Client: This site on the bacteriophage Mu GpT domain-containing protein, from a marine sediment metagenome, mixes charged and nonpolar side chains across strands and loops. How can a nanobody cover the greasy parts without burying polar groups that have no partner?

The target is: MAYTQFTRAQVRTLAYERLDNNTKLWRTDEVNRLINEALRTFNALTGYWKVRVGPIATVADQVFYPLPGTMTNPMVAQWNGKSLNFASLFSMDYSRRAWQSETTTSGGEVPDEPKIWIPVGLTQFAIWPADAVAANSLLFDGVATTPVMSDDGDFIDIGSDELQSILDYVQHLAAFKEGGQEHENTGLLFKNFLKAAAERNGLLLANNAFRAWMGLDKRERQVPQRKREGVGAR

My starting nanobody is: QVQLQESGGGLVQPGGSLRLSCIASGRNFNRYSMGWFRQVPGKERTFVSGIDWYFGDTYYVNSVKGRFTISRDRAKNTVYLQMNSLKPEDTAVYYCAAYEPFSTADYWGQGTQVTVSS

The two are predicted to dock like this:
């Protein structure tokens, strides 16, 4: 099957076909919840759904900005197309106590452009130094919150191979209601789902351009070998 | 593989309104950010407004905030830019764009001219 959008109703129909169309044993709302649980588990294992937040316009001298709830794990931040370095709130407070009052016009050893971004709890981020010139561009890429199919017309952005793996897991989860033996009998479906998730993860982490941009490879060649390390350990 | 077609540009007097449309074809757009950029001859394209296709969060450059409204119709694969209180400074070619997170590849439409003059 070529890449296509699938509605919740379509996914549920496919799920019921694997469950012998037994709508008495599995109610519609239960199957809908199993679909969303399978999507949530797949996203947790793979970071499959990603989002770009922004551009967000900077405000003069503003330090803290809200992070939209649609992003659960920001990974890359840019200011006017230039990458910002990550720092923790603790690291910033420990190393530079006055950082919250510093702006791009402070002078001295304070940079004239933002250089660092700092996640603050789950709902905010900060930049350092604060941008003294408003309306510059902040851009974040990261893992999105998992799509929730709330209505029968909601679409899922997933390829047909990944859909089959999602349906395998839905069937495995549904088998629990038939009893522990049937749940165990569907163990191959769970293994298929885990294999598909592992293959998706491997493709992302094997991207040499991505790893080079993130600097993930530069230190491994310098570490003394104490035991064998796999490609994925980089 | 993503193709974008803009429409709705034209000549309008200061204070007037226009609505730009961008029809997308090709792939499922749940993973895209979509938006509008504008370009004055001899200058770089600049960001105007953006929307996350699936979640619907909206973003605006400060100079258009409160005057422009971006929206989408997911059933029609269409993004709209409602431009109110237009100023001569808004005169430009407006481009629709789409991109996936972490991608270095962007998709652009052909552009539509917006001219604001007396």
């Amino acid at each position: 099957m070529a890449y296509t959008q699938f509605t919740r109703a379509q996914v549920r129909t496919l799920a019921y076909e694997r469950l012998d169309n037994n709508t008495k044993l599995w109610r519609t709302d239960e199957v809908n919840r199993l679909i969303n649980e399978a999507l949530r588990t797949f996203n947790a294992l793979t970071g499959y759904w990603k989002v770009r937040v922004g551009p967000i316009a900077t405000v003069a001298d503003q330090v803290f900005y809200p992070l939209p709830g649609t992003m659960t794990n920001p990974m890359v931040a840019q200011w006017n197309g230039k990458s910002l370095n990550f720092a923790s709130l603790f690291s910033m407070d420990y190393s530079r106590r006055a950082w919250q009052s510093e702006t791009t016009t402070s002078g001295g050893e304070v940079p004239d452009e933002p250089k660092i971004w700092i996640p603050v709890g789950l709902t905010q981020f900060a930049i350092w130094p604060a941008d003294a010139v408003a309306a510059n561009s902040l851009l974040f890429d990261g893992v999105a919150t998992t799509p929730v199919m709330s209505d029968d017309g909601d679409f899922i952005d997933i390829g047909s191979d990944e859909l089959q793996s999602i349906l395998d897991y839905v069937q495995h989860l549904a088998a629990f209601k038939e009893g522990g033996q049937e749940h165990e009998n569907t163990g191959l479906l769970f293994k298929n789902f885990l294999k598909a998730a592992a293959e998706r993860n491997g493709l992302l982490l094997a991207n040499n351009a991505f790893r080079a941009w993130m600097g993930l490879d530069k230190r491994e060649r310098q570490v003394p070998q104490r035991k064998r390390e796999g490609v994925g350990a980089r | 593989q993503v193709q974008l077609q803009e429409s709705g540009g034209g000549l309008v007097q200061p204070g007037g309104s226009l609505r730009l449309s961008c029809i997308a074809s090709g792939r499922n757009f749940n993973r895209y950010s979509m938006g509008w950029f504008r370009q004055v001859p001899g200058k770089e394209r600049t960001f105007v407004s953006g929307i996350d296709w699936y979640f619907g969060d909206t973003y605006y450059v400060n100079s258009v905030k409160g005057r422009f409204t971006i929206s989408r119709d997911r059933a029609k694969n269409t993004v709209y830019l409602q431009m109110n209180s237009l100023k001569p400074e808004d005169t430009a070619v407006y481009y629709c764009a789409a991109y996936e997170p972490f991608s270095t590849a962007d998709y652009w439409g052909q552009g539509t001219q917006v001219t604001v003059s007396s």

Consultant: We can compare each step with the baseline, the best design so far. All structures and binding outcomes here are computed, not measured. Numbering runs sequentially along each chain, with no antibody scheme.

Client: What is the expected affinity change for Ser33Tyr in CDR1?

Consultant: An increase, so it joins the baseline. Serine hydrogen-bonds to the backbone of target Arg52, whereas tyrosine lies against that arginine and bonds to the backbone of target Gly54. The ring probably helps by covering more surface while still supplying a hydroxyl.

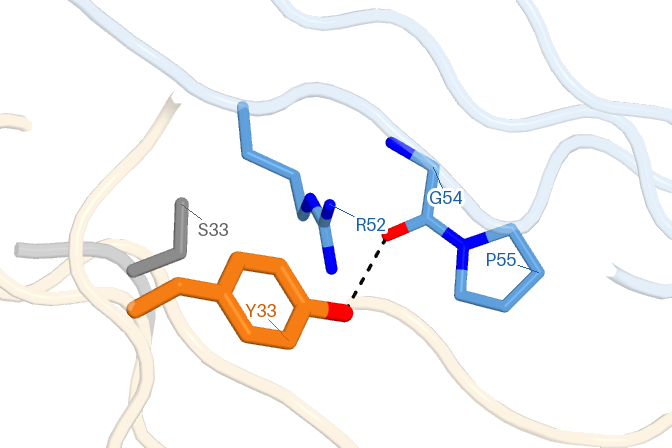
Ser33Tyr by target Arg52 and Gly54, with the old side chain gray, the new one orange and target residues blue. The close-ups each come from a single predicted structure, whose polar contacts are dashed; the description keeps to bonds found in a majority of the models.

Client: True or false: Tyr54Arg, in CDR2, binds about as well as the baseline?

Consultant: False; predicted binding is far worse. The tyrosine rests on target Pro147, and the variant has no reliable placement. A positive charge may be ill suited to that nonpolar contact.

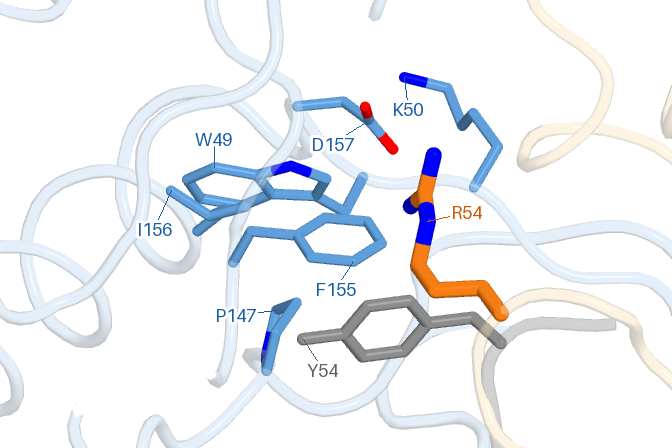
Tyr54Arg near target Trp49, Lys50 and Pro147.

Client: Can I order Arg31Lys, Tyr54Ile, Phe55Leu and Tyr59Arg together without worrying about binding?

Consultant: No, expect a steep drop. In CDR1, Arg31 hydrogen-bonds to target Tyr48 and the Asp157 backbone, while the CDR2 rings cover target residues including Pro147, Ala144 and Pro55. No dependable complex emerges, and the blame cannot be divided among the mutations.

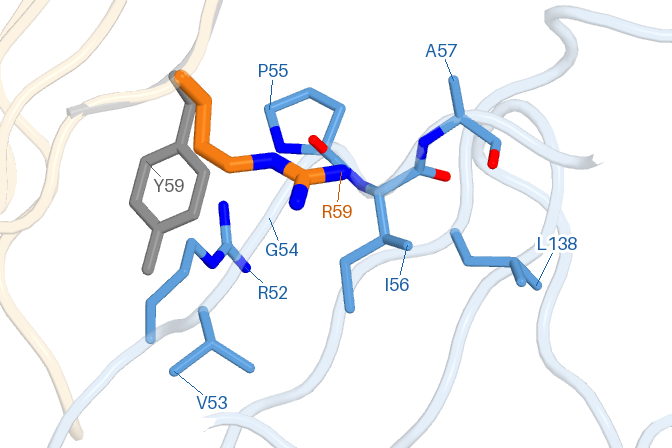
Tyr59Arg overlaid on the baseline pose, by target Val53, Gly54 and Pro55.

Client: Does Tyr99Gln, in CDR3, gain or lose affinity?

Consultant: It loses heavily in the prediction. The tyrosine leans on target Arg52 and hydrogen-bonds to it and to Asp141. Glutamine may lack the flat face that suits arginine, though the variant's pose is too uncertain to confirm that.

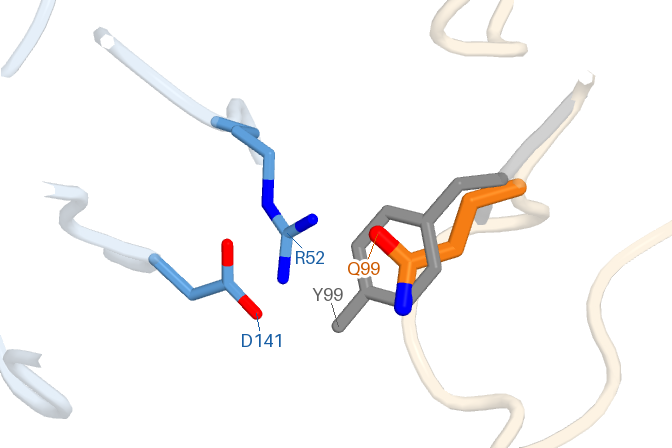
Tyr99Gln on the baseline pose, with target Arg52 and Asp141.

Client: Would Phe102Tyr, also in CDR3, strengthen the grip?

Consultant: No, the modelled grip weakens greatly. Phenylalanine nestles among target Lys50, Met75, Val76, Asp141 and Gly142. The variant finds no convincing fit, suggesting that the added hydroxyl lacks room or a partner.

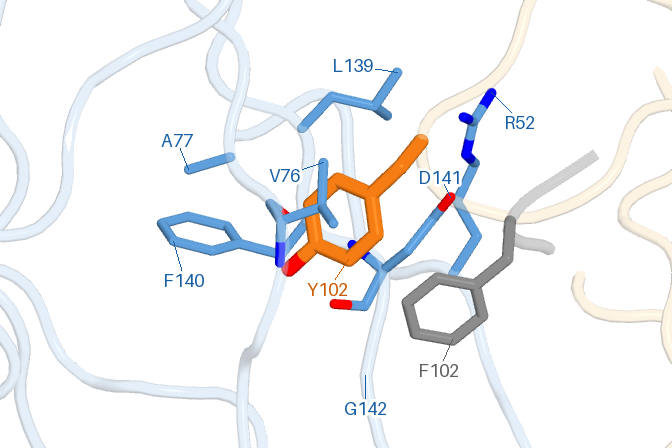
Phe102Tyr on the baseline pose, near target Val76, Asp141 and Gly142.

Client: What affinity change should I expect from Tyr54Leu?

Consultant: An increase, and the baseline takes it up. Leucine keeps the contact with target Pro147 and adds Trp49, while binder Asp52 now meets target Val51. A smaller, branched hydrophobe seems to fit this patch better.

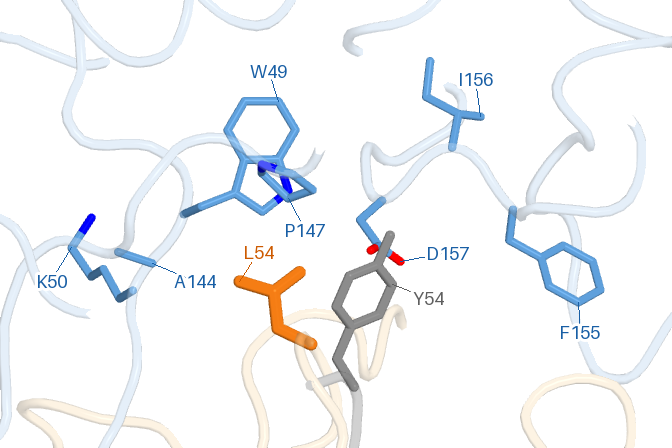
Tyr54Leu beside target Trp49 and Pro147.

Client: Suppose I claim that Tyr59Trp, in CDR2, leaves binding about equal. Is that true?

Consultant: No, it is predicted to bind far worse. Tyrosine lies along target Val53, Gly54 and Pro55, but with tryptophan the nanobody cannot be placed confidently. The larger ring may be hard to accommodate among its present neighbours.

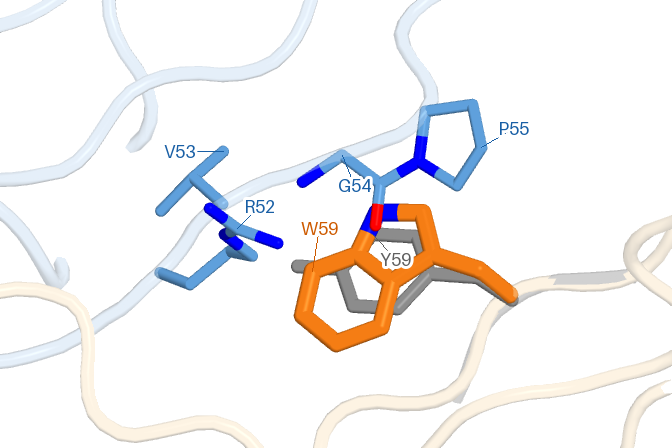
Tyr59Trp on the baseline pose, along target Val53, Gly54 and Pro55.

Client: Can I order Trp53His, in CDR2, without risking binding?

Consultant: Yes, predicted binding improves, so it is carried forward. Tryptophan has no consistent target contact, whereas histidine hydrogen-bonds to the backbone of target Lys50. That bond plausibly outweighs the contacts lost between binder Asn30 and target Asp157, and between binder Leu54 and target Pro147.

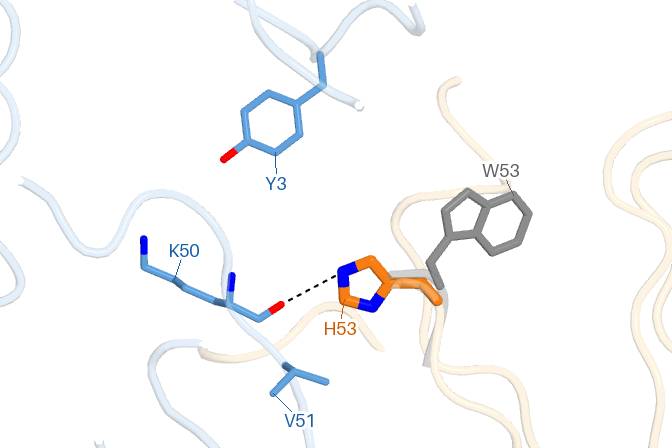
Trp53His with target Tyr3, Lys50 and Val51.

Client: Does combining Asp52Glu, Phe55Tyr, Tyr59Ile and Tyr99Lys gain or lose affinity?

Consultant: Computed affinity falls sharply. The original residues touch target Val51, Ala144, Pro55 and Arg52 respectively, and the variant has no trustworthy pose. Lysine beside target Arg52 could be repelled, but this step isolates no cause.

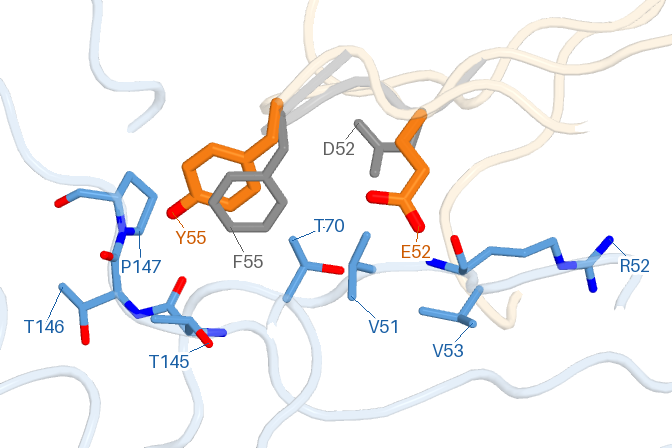
Phe55Tyr and Asp52Glu on the baseline pose, near target Val51 and Thr70.

Client: Would Phe102Tyr tighten the grip on the current baseline?

Consultant: No, predicted binding is again far weaker, with no clear placement. Phenylalanine occupies the same niche, its backbone bonded to target Asp141. The CDR2 changes apparently do nothing to accommodate the hydroxyl.

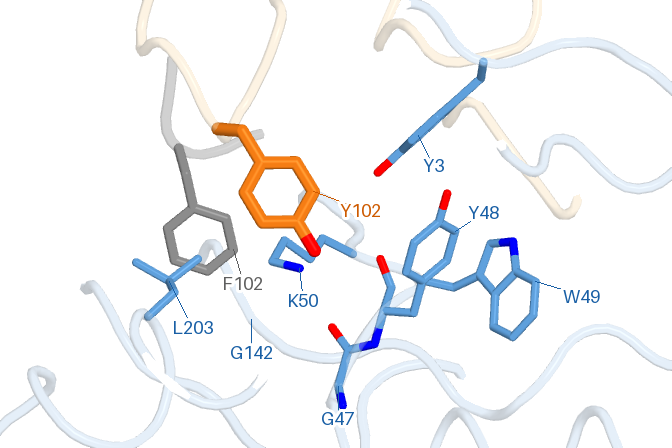
Phe102Tyr on the baseline pose, with target Lys50 and Gly142.

Client: How is affinity expected to change with Tyr33Arg?

Consultant: It decreases greatly. The ring against target Arg52 and the hydroxyl bonded to the Gly54 backbone are removed, and the pose becomes unreliable. Repulsion between arginines is a reasonable guess.

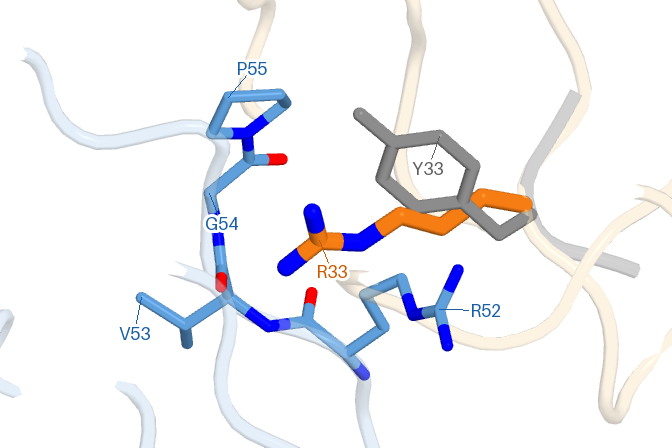
Tyr33Arg on the baseline pose, by target Arg52 and Gly54.

Client: True or false: Tyr99Phe and the baseline bind about equally?

Consultant: True, as predicted, and the baseline keeps tyrosine. Phenylalanine gives up the hydrogen bonds to target Arg52 and Asp141 and only grazes the arginine. Those bonds therefore look dispensable, and the contrast with glutamine suggests that the ring matters more.

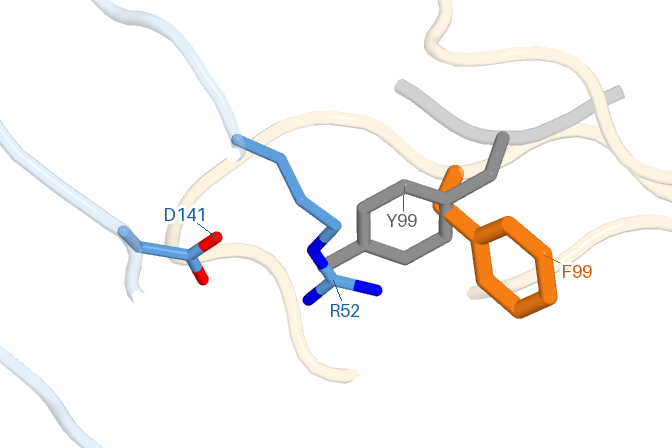
Tyr99Phe beside target Arg52 and Asp141.

Client: Can I order Tyr33Ser, Asp57Glu, Tyr59Trp and Glu100Leu together without losing binding?

Consultant: Yes, binding is expected to improve, and this becomes the baseline. In CDR2, Glu57 hydrogen-bonds to target Thr70, which the shorter aspartate only brushes. Trp59 keeps tyrosine's contacts and extends to target Pro68. The restored Ser33 makes no lasting contact, and CDR3's Leu100 skims target Arg52, where glutamate has no steady partner. Binder Tyr99 loses its hydrogen bonds, while the backbone of binder Ser103 gains one to target Arg52.

Tyr59Trp alone fares badly, so context appears to matter. Perhaps shrinking binder residue 33 makes room for tryptophan, but no single mutation can take the credit.

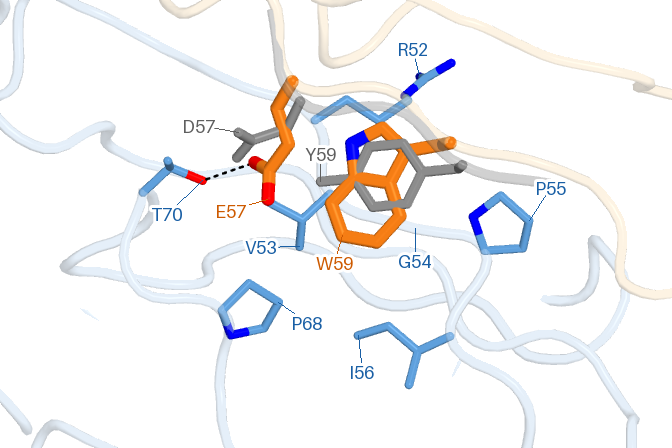
Tyr59Trp and Asp57Glu with target Pro55, Pro68 and Thr70.

Client: Is affinity gained or lost with Phe55Gly, Trp59Tyr, Pro101Ile and Phe102Tyr?

Consultant: Much is lost, by prediction. The mutations remove the ring on target Thr70 and Ala144, shrink the one reaching Pro68, and replace the CDR3 proline lying against target Lys50, Val51, Arg52 and Asp141. No credible complex results. Phe102Tyr might suffice, given its effect alone, but the others could contribute.

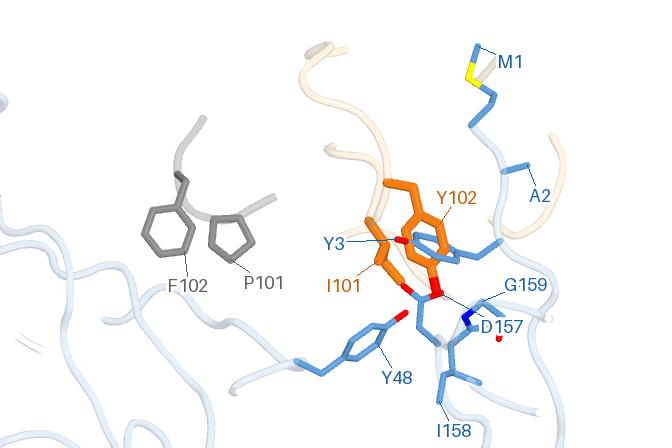
Phe102Tyr and Pro101Ile on the baseline pose, with target Tyr3, Tyr48 and Asp157.

Client: Would Leu54Phe strengthen the hold?

Consultant: No, the modelled hold is far weaker. Leucine sits against target Trp49, and the variant's placement is uncertain. Leucine again beats a ring, but since tyrosine is tolerated earlier, the contacts do not explain so large a loss.

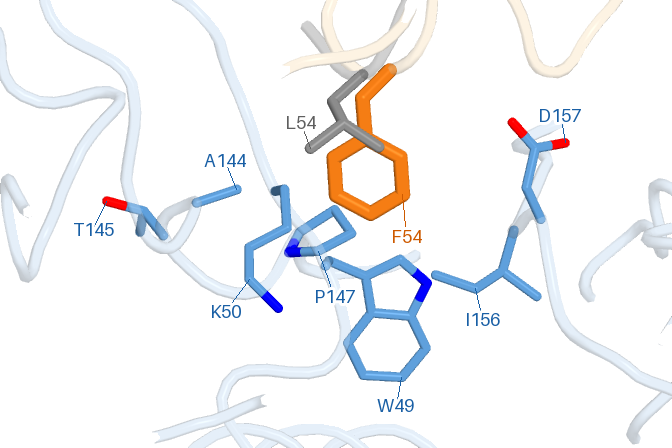
Leu54Phe near target Trp49 and Pro147.

Client: What is the expected affinity change for Leu54Pro?

Consultant: A decrease, so leucine stays. Proline touches target Pro147 instead of Trp49. Binder His53 trades its bond to the target Lys50 backbone for one to Asp157, and binder Asp52 leaves target Val51. Proline may reshape the loop, at a cost that a new salt bridge from binder Arg31 to target Asp157 does not repay.

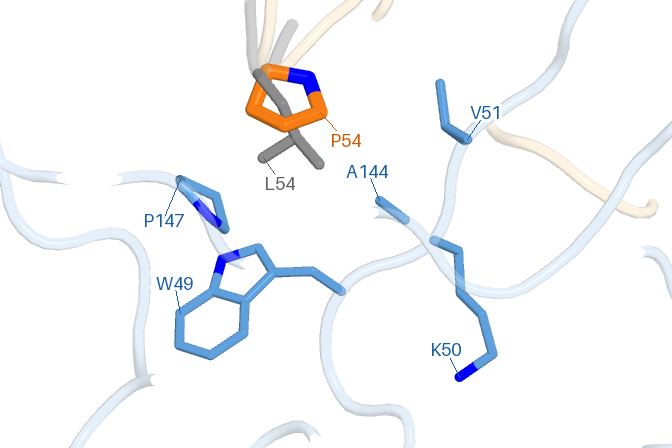
Leu54Pro with target Trp49, Lys50 and Pro147.

Client: True or false: Asn28Val, Asn30Arg, Phe55Thr and Phe102Val together leave binding about equal?

Consultant: False; computed binding is far worse. In CDR1, Asn28 bonds to the backbone of target Tyr3, and Asn30 hardly reaches target Gln5. The variant has no reliable pose. Losing the rings against target Ala144 and Val76 is a plausible cause, though not an isolated one.

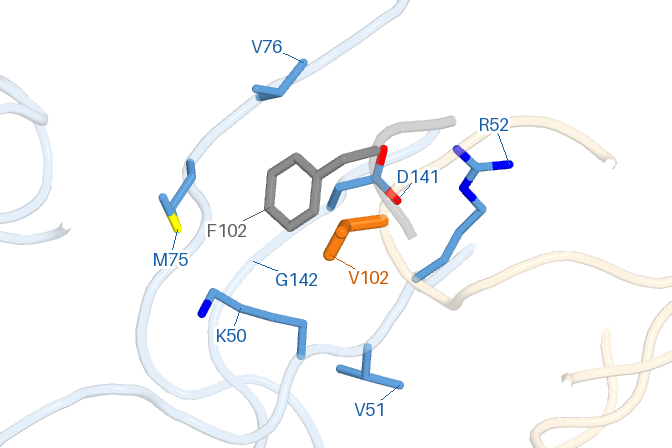
Phe102Val on the baseline pose, among target Lys50, Met75, Val76 and Asp141.

Client: Which design comes out best overall?

Consultant: The one carrying Trp53His, Tyr54Leu, Asp57Glu, Tyr59Trp and Glu100Leu, with position 33 back to serine. It is predicted to bind far better than the start, with a confidently modelled interface.

Its sequence is: QVQLQESGGGLVQPGGSLRLSCIASGRNFNRYSMGWFRQVPGKERTFVSGIDHLFGETWYVNSVKGRFTISRDRAKNTVYLQMNSLKPEDTAVYYCAAYLPFSTADYWGQGTQVTVSS

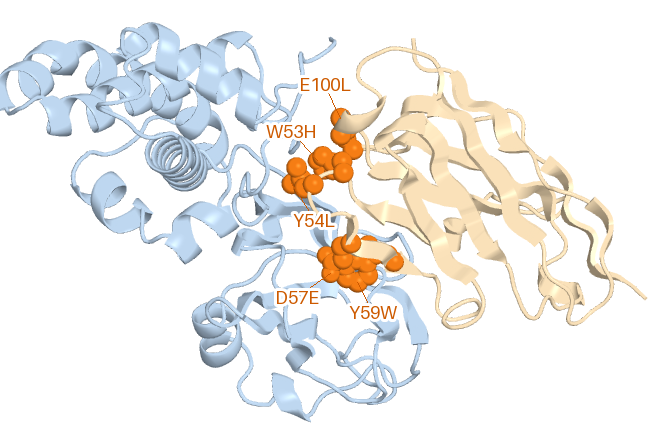
The final complex, with the target pale blue, the binder pale orange and side chains that differ from the start as orange spheres.

Client: So what does this target want from a binder?

Consultant: The predictions favor an interface carried by CDR2 and CDR3. In CDR3, that means Pro101 against the target strand from Lys50 to Arg52, Phe102 beside target Met75 and Val76, and probably an aromatic ring at 99. In CDR2, they favor His53 bonding to the target backbone, Leu54 against target Trp49, and Phe55 over target Thr70 and Ala144, although Phe55 is never changed alone. Glu57 reaching target Thr70 and Trp59 spanning target Pro55 and Pro68 are favored in company with binder Ser33 and Leu100.

They argue against arginine at binder position 33, arginine, phenylalanine or proline at 54, glutamine at 99, tyrosine at 102, and tryptophan at 59 without its accompanying mutations.